Biochemist: The target is holo-[acyl-carrier-protein] synthase from Veillonellaceae: MRCGIDIVQISRIEDMSMNHEKSLSRFFTEREIMYCRQRVRGQYASLAGIFAAKEAFFKALGTGFRKGKWTEVEIDHTDMGAPFFVFYGYYNQTAMALSGYMPALSISHDGDYAVAQVVWEIS

The starting minibinder is: DALERRFERLMEAALRFLYRDRGITSADLREMPSDDAFDAFLQYVFMEADRAEFPGVPPIDFSSPEVRRLFDRFMADPEFLEAEER

A model of the two together, with the target as the first chain:
Amino acid sequence: MRCGIDIVQISRIEDMSMNHEKSLSRFFTEREIMYCRQRVRGQYASLAGIFAAKEAFFKALGTGFRKGKWTEVEIDHTDMGAPFFVFYGYYNQTAMALSGYMPALSISHDGDYAVAQVVWEIS
Amino acid sequence: DALERRFERLMEAALRFLYRDRGITSADLREMPSDDAFDAFLQYVFMEADRAEFPGVPPIDFSSPEVRRLFDRFMADPEFLEAEER
């Protein structure tokens, strides 16, 4: 069993989005950006939660971000709004090599902070 | 010149963060594709940089060719990379 947790300041995401918009695509997929922008009043909290989820995943992985792209770790949502991971490329291969189970993910935010927790059964 | 000094300070702080908090070595950075290293640097700048030391997100245009050229020049300097690893 592995876990990871990360906390991200929402105002940092807001600042990047407003003042460094071209950098968003380095960290977020187009689907993630589109999902968050449809949430007019919650878009930056949602982006911060997604970023925290990627960081929490890298902590649970145990190696951190070392190669590949941030966009290879994508957060999608069920119809009920529950977040889950979709992996691509290097991080898909790495995750599959480590476990036959998908990491479990929870995201919350309050005030200027978003938090994500990953719990991952390693098989 | 003023841009270069501000950028150098950001890079020094980013390298210290990567070495001390992420366990990345200068050898790891040399083997990393340039875009991936730049992504790691930008993650530091936007998400980790001490706001008291670097107030606000700097007015540096990280999409500019000038900034990318500066980044690549510093990353190509092994003495610069190793100085921050200690």

Structural biologist: The structures and binding outcomes here are all predictions, with no measurements behind them.

Biochemist: The first step is Asp39 to Trp, in the binder's third helix, where the aspartate forms a salt bridge with target Arg26. Does that leave affinity intact?

Structural biologist: No, predicted affinity drops sharply, and the starting design remains our baseline. The variant has no reliable bound arrangement. It probably suffers from losing the charge pairing, and perhaps from the indole's bulk.

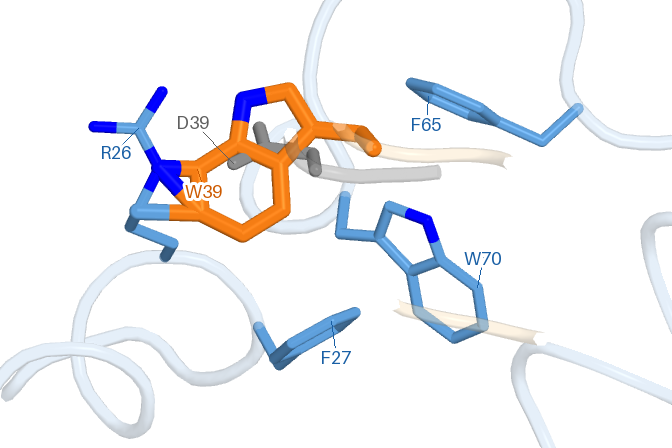
Binder Asp39 to Trp, with the old side chain gray, the new one orange, and target Arg26, Phe27, Phe65 and Trp70 blue. The close-ups each come from a single predicted structure, whose polar contacts are dashed; the text goes by what most predictions agree on, which may be fewer bonds.

Biochemist: In the same helix, Phe46 lies against target Met16, His20 and Ser23, and its backbone hydrogen-bonds to Arg12. How does Phe46 to Ile affect the thermodynamic favourability of binding?

Structural biologist: It is predicted to go down. The new contacts are uncertain, but a shorter, branched side chain plausibly cannot cover the surface that the flat ring does.

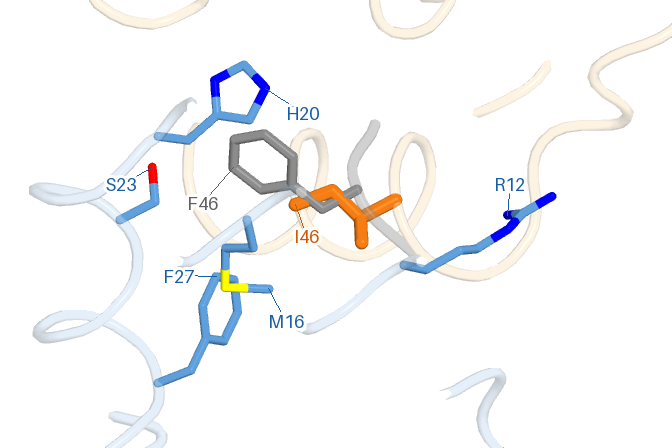
Binder Phe46 to Ile, with target Arg12, Met16, His20, Ser23 and Phe27.

Biochemist: Gly23, in a binder loop, has no consistent contact with the target. Tell me plainly whether Gly23 to Ile helps or harms.

Structural biologist: It harms predicted binding, and no clear docking emerges. Contacts don't explain this, though the loop may need a backbone shape that glycine adopts easily and isoleucine resists.

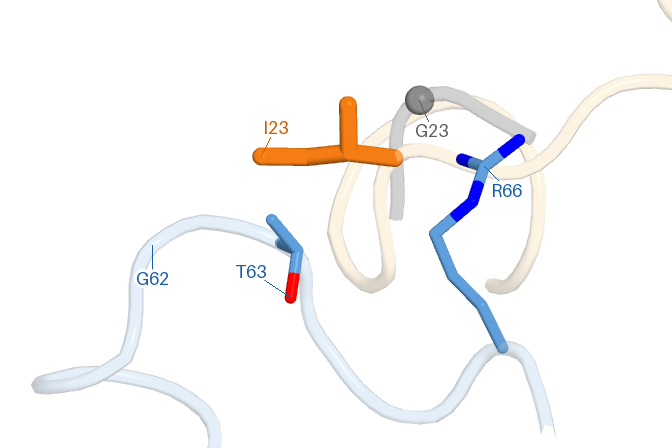
Binder Gly23 to Ile, with target Gly62, Thr63 and Arg66.

Biochemist: Binder loop residue Ala49 makes a backbone hydrogen bond to target Arg12. With Ala49 to Asp, is binding tightened or loosened?

Structural biologist: Loosened, by the look of the prediction. An acid near arginine sounds attractive, but the binder can no longer be placed with confidence. Aspartate might disturb the local backbone that makes the bond.

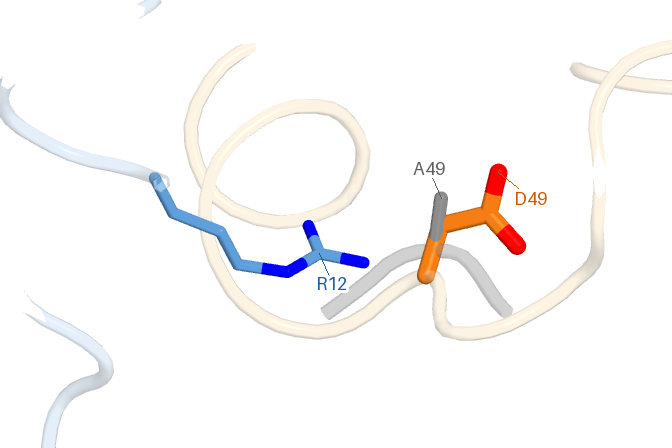
Binder Ala49 to Asp, with target Arg12.

Biochemist: Ile24, in a binder loop, only grazes target Phe65. Would swapping the baseline for the Ile24 to Leu variant improve our hit?

Structural biologist: Yes, a predicted improvement, and it becomes the baseline. Leu24 rests against target Arg66, while binder Val57 loses contact with target His20. Moving the branch farther from the backbone probably lets an equally hydrophobic side chain fit along the arginine's carbon chain.

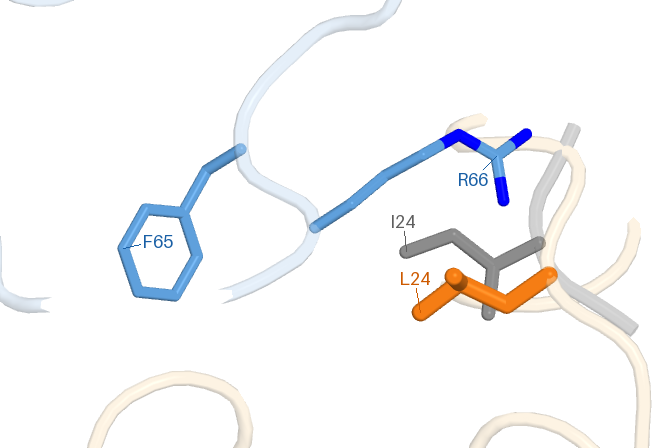
Binder Ile24 to Leu, with target Phe65 and Arg66.

Biochemist: Back to binder Phe46, on target Met16, His20 and Ser23. Does affinity survive Phe46 to Trp?

Structural biologist: No, computed affinity falls. Tryptophan keeps the backbone bond to target Arg12 and touches Met16 and His20, but trades Ser23 for Asp15 and Asn19. Salt bridges vanish elsewhere, from binder Asp28 to target Arg66 and from binder Asp35 to target Arg26 and Lys69. The larger ring may shift how the binder sits.

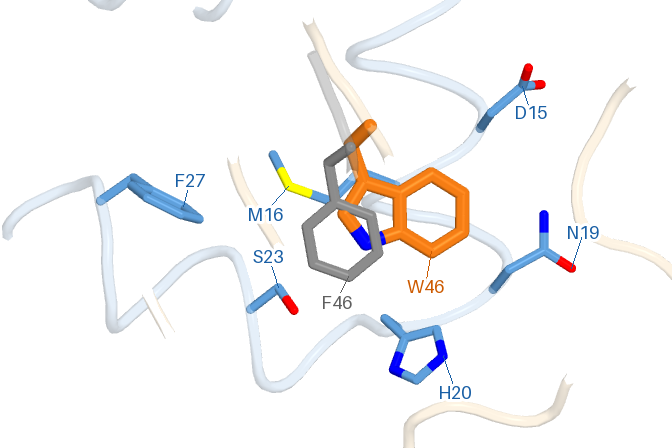
Binder Phe46 to Trp, with target Asp15, Met16, Asn19, His20 and Ser23.

Biochemist: Binder loop residue Ser63 touches target Lys22. What does Ser63 to Thr do to the favourability of binding?

Structural biologist: It is essentially unaffected in the prediction, so serine stays. Threonine still meets Lys22, and its extra methyl seems to add little. Binder Val57 regains target His20, and a backbone bond to target Arg12 passes from binder Phe46 to Met47.

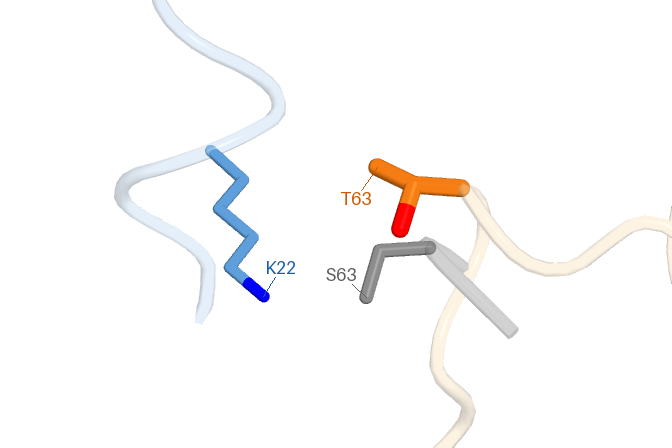
Binder Ser63 to Thr, with target Lys22.

Biochemist: Asp36, in the binder's third helix, hydrogen-bonds to the backbone of target Gly68 and pairs with Lys69. Does Asp36 to Pro help or harm?

Structural biologist: It harms predicted binding greatly, leaving no convincing complex. Proline restricts the backbone and lacks an amide hydrogen, so it may distort this part of the helix or its fit against the target loop.

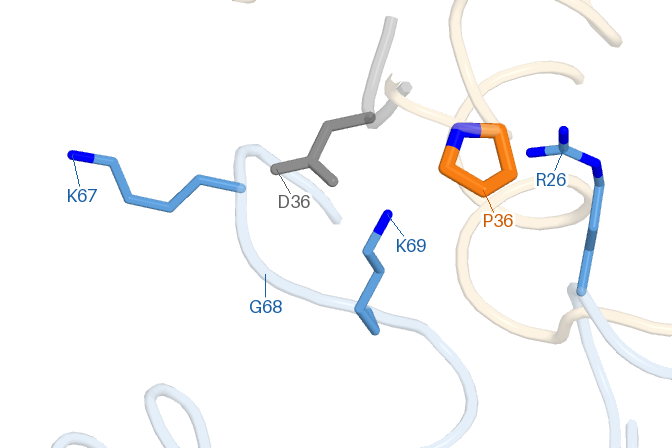
Binder Asp36 to Pro, overlaid on the baseline's pose, with target Arg26, Lys67, Gly68 and Lys69.

Biochemist: In this baseline, binder Asp39 forms salt bridges with both target Arg26 and Lys69. Does Asp39 to Arg tighten or loosen binding?

Structural biologist: It is predicted to loosen it severely. There is no dependable structure to inspect, but a positive charge placed beside two positive partners probably turns attraction into repulsion.

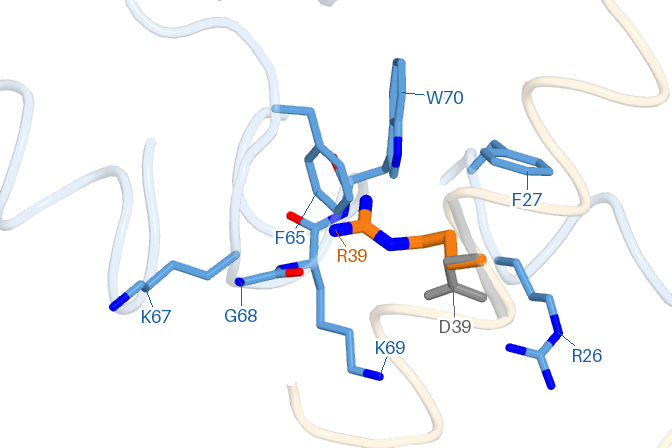
Binder Asp39 to Arg, overlaid on the baseline's pose, with target residues including Arg26, Lys67 and Lys69.

Biochemist: Would Asp39 to Leu, replacing that same salt-bridging aspartate, improve on the baseline?

Structural biologist: No, a large predicted setback, again without a settled binding mode. Aromatic, positive and aliphatic replacements all fare badly, which suggests that the missing carboxylate is their shared problem.

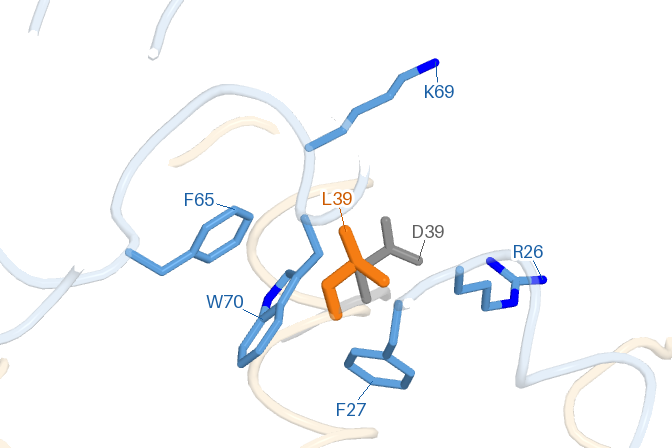
Binder Asp39 to Leu, with target Arg26, Phe27, Phe65, Lys69 and Trp70.

Biochemist: Ser63 to Ala removes the hydroxyl from the binder residue touching target Lys22. Is affinity preserved?

Structural biologist: Yes, predicted affinity is about the same, and the baseline stands. Alanine touches Lys22 too. Since serine, threonine and alanine behave alike, this contact apparently needs no hydroxyl.

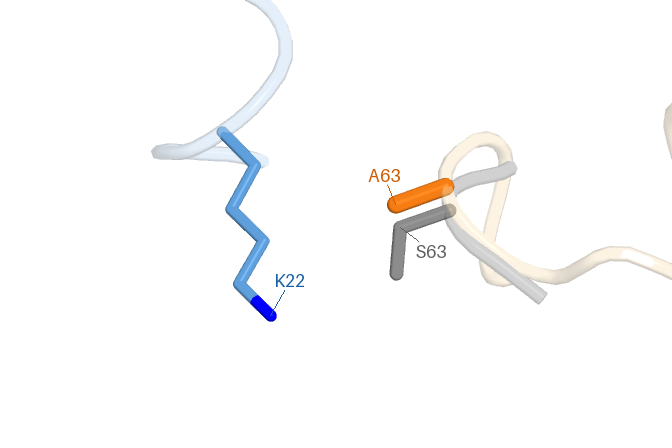
Binder Ser63 to Ala, with target Lys22.

Biochemist: Binder loop residue Arg51 pairs with target Asp15 but also sits near the positive Arg12. How does favourability respond to Arg51 to Glu?

Structural biologist: It goes up in the prediction, and this mutation joins the baseline. Glu51 merely brushes Arg12, and the Asp15 bridge is gone. With no new salt bridge, the likely gain is relief from repulsion between the arginines.

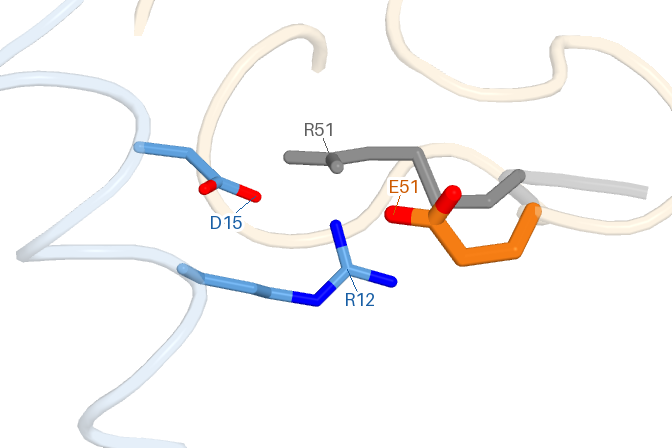
Binder Arg51 to Glu, with target Arg12 and Asp15.

Biochemist: Binder Asp36 now lies against target Lys67 and Gly68, with its Gly68 hydrogen bond and Lys69 salt bridge. Plainly, does Asp36 to Thr help or harm?

Structural biologist: It helps predicted binding and is carried forward. Thr36 keeps the hydrogen bond and nestles against target Phe65 and Lys67, although both it and binder Asp35 now lack a bridge to Lys69. Better nonpolar packing may outweigh those lost charge pairs.

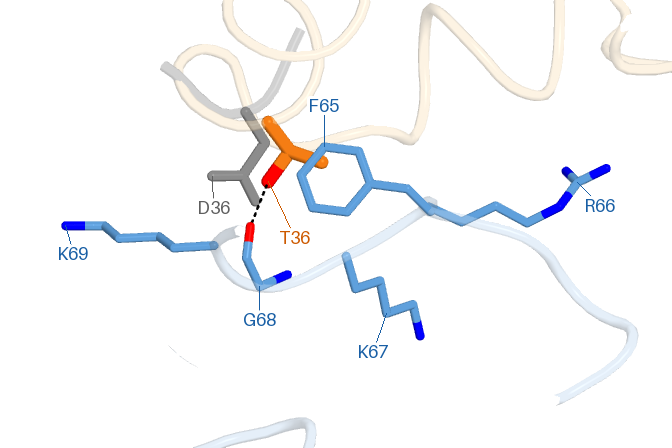
Binder Asp36 to Thr, with target Phe65, Arg66, Lys67, Gly68 and Lys69.

Biochemist: Phe38, in the binder's third helix, leans on target Arg26. Is binding tighter or looser with Phe38 to Ser?

Structural biologist: Looser, as modelled. Serine hydrogen-bonds to Arg26, and binder Leu42 and Phe62 now touch that arginine. However, binder Asp35 loses its bridge to it, and binder Phe62 and Ser63 leave target His20 and Lys22, respectively. The ring may hold Arg26 in a position that suits the surrounding contacts.

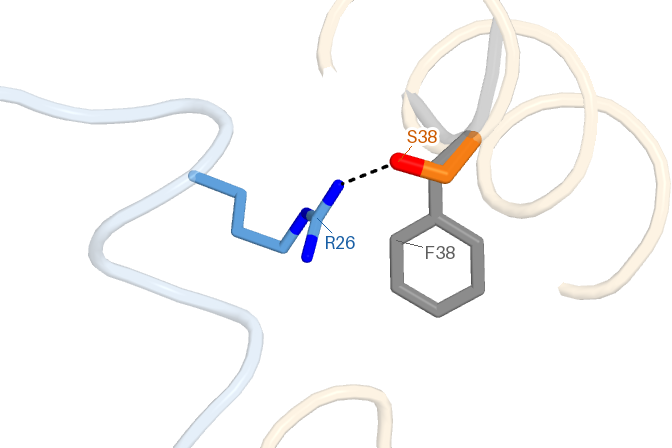
Binder Phe38 to Ser, with target Arg26.

Biochemist: Binder Phe46 now reaches target Phe27 as well as Met16, His20 and Ser23. Would Phe46 to Trp improve our hit on this baseline?

Structural biologist: No, it is a predicted setback here too. Tryptophan keeps the same partners and the backbone bond to target Arg12, so the contacts offer no explanation. With isoleucine also worse, phenylalanine's size and shape seem to fit best.

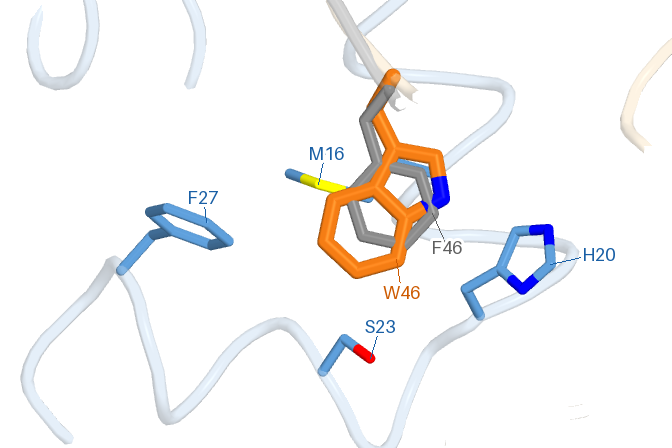
Binder Phe46 to Trp, with target Met16, His20, Ser23 and Phe27.

Biochemist: Gln43, in the binder's third helix, contacts target Phe27, Phe51 and Trp70 and hydrogen-bonds to Glu55. Does Gln43 to Ser leave affinity intact?

Structural biologist: Yes, computed affinity is roughly intact, and glutamine stays in the baseline. Serine retains only Phe27, so the contacts alone don't account for this. Perhaps the cost of burying glutamine's polar amide offsets what its interactions provide.

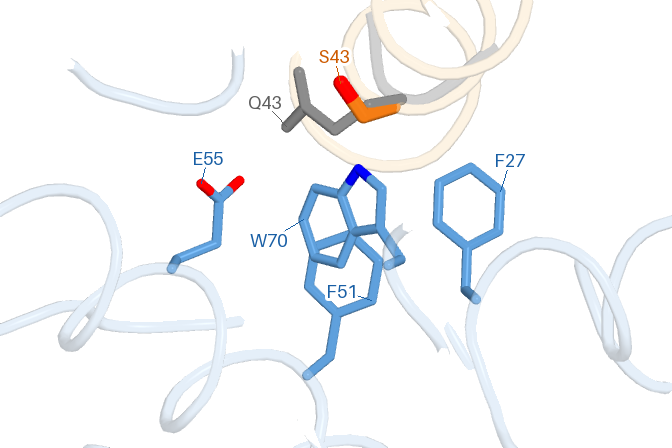
Binder Gln43 to Ser, with target Phe27, Phe51, Glu55 and Trp70.

Biochemist: The next step is Phe62 to Gln, in a binder loop where the ring rests on target His20. How is favourability affected?

Structural biologist: It is predicted to decline. Glutamine hydrogen-bonds to target Arg26 and the Lys22 backbone, and binder Leu42 gains contact with Arg26. But the binder loses the Asp35 bridge to Arg26, the Phe46 contact with Phe27 and the Ser63 contact with Lys22. The new bonds apparently cannot repay the lost ring packing and this rearrangement.

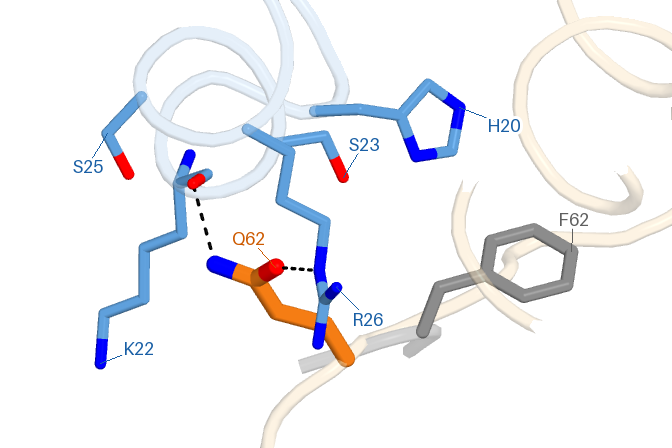
Binder Phe62 to Gln, with target His20, Lys22, Ser23, Ser25 and Arg26.

Biochemist: Binder Thr36 touches target Phe65 and Lys67 and hydrogen-bonds to the Gly68 backbone. Does Thr36 to Ala help or harm?

Structural biologist: Neither, really, in the prediction, so threonine remains. Alanine keeps the packing without the hydrogen bond. Binder Pro33 gains contact with Lys67, while binder Asp39 stops packing against target Arg26. The bond therefore looks dispensable, and proline's trouble at position 36 more likely comes from its ring.

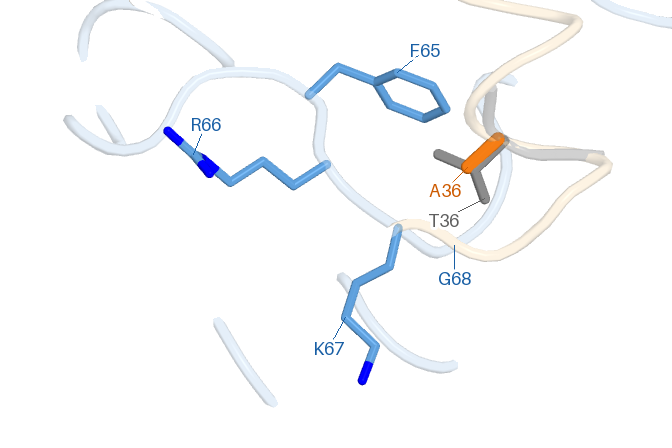
Binder Thr36 to Ala, with target Phe65, Arg66, Lys67 and Gly68.

Biochemist: Which design comes out best overall?

Structural biologist: The one combining Ile24 to Leu, Arg51 to Glu and Asp36 to Thr, which is predicted to bind far better than the start: DALERRFERLMEAALRFLYRDRGLTSADLREMPSDTAFDAFLQYVFMEADEAEFPGVPPIDFSSPEVRRLFDRFMADPEFLEAEER

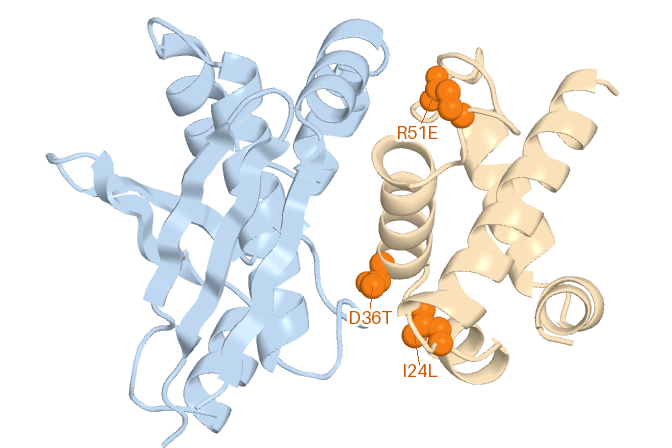
The final complex, with the target pale blue, the binder pale orange and the side chains that differ from the start as orange spheres.

Biochemist: So what does this target want from a binder?

Structural biologist: The predictions favor an interface built around the binder's third helix. They favor aspartate at 39, facing target Arg26, with phenylalanine at 38 against the same arginine. At 46 they favor phenylalanine, covering target Met16, His20, Ser23 and Phe27, and at 36 a small neutral residue, threonine or alanine, against target Phe65 and Lys67. Binder Leu42 and Met47 add hydrophobic contacts, though no mutation tests them.

In the binder's loops, the preferences are glycine at 23, leucine at 24 against target Arg66, phenylalanine at 62 against target His20, and glutamate over arginine at 51, near target Arg12. Position 63 tolerates the small side chains tried, and helical position 43 accepts serine.

The predictions argue against removing the acid at 39, placing proline at 36 or aspartate at 49, resizing the side chain at 46, and trading the rings at 38 or 62 for polar groups, even when those make new hydrogen bonds.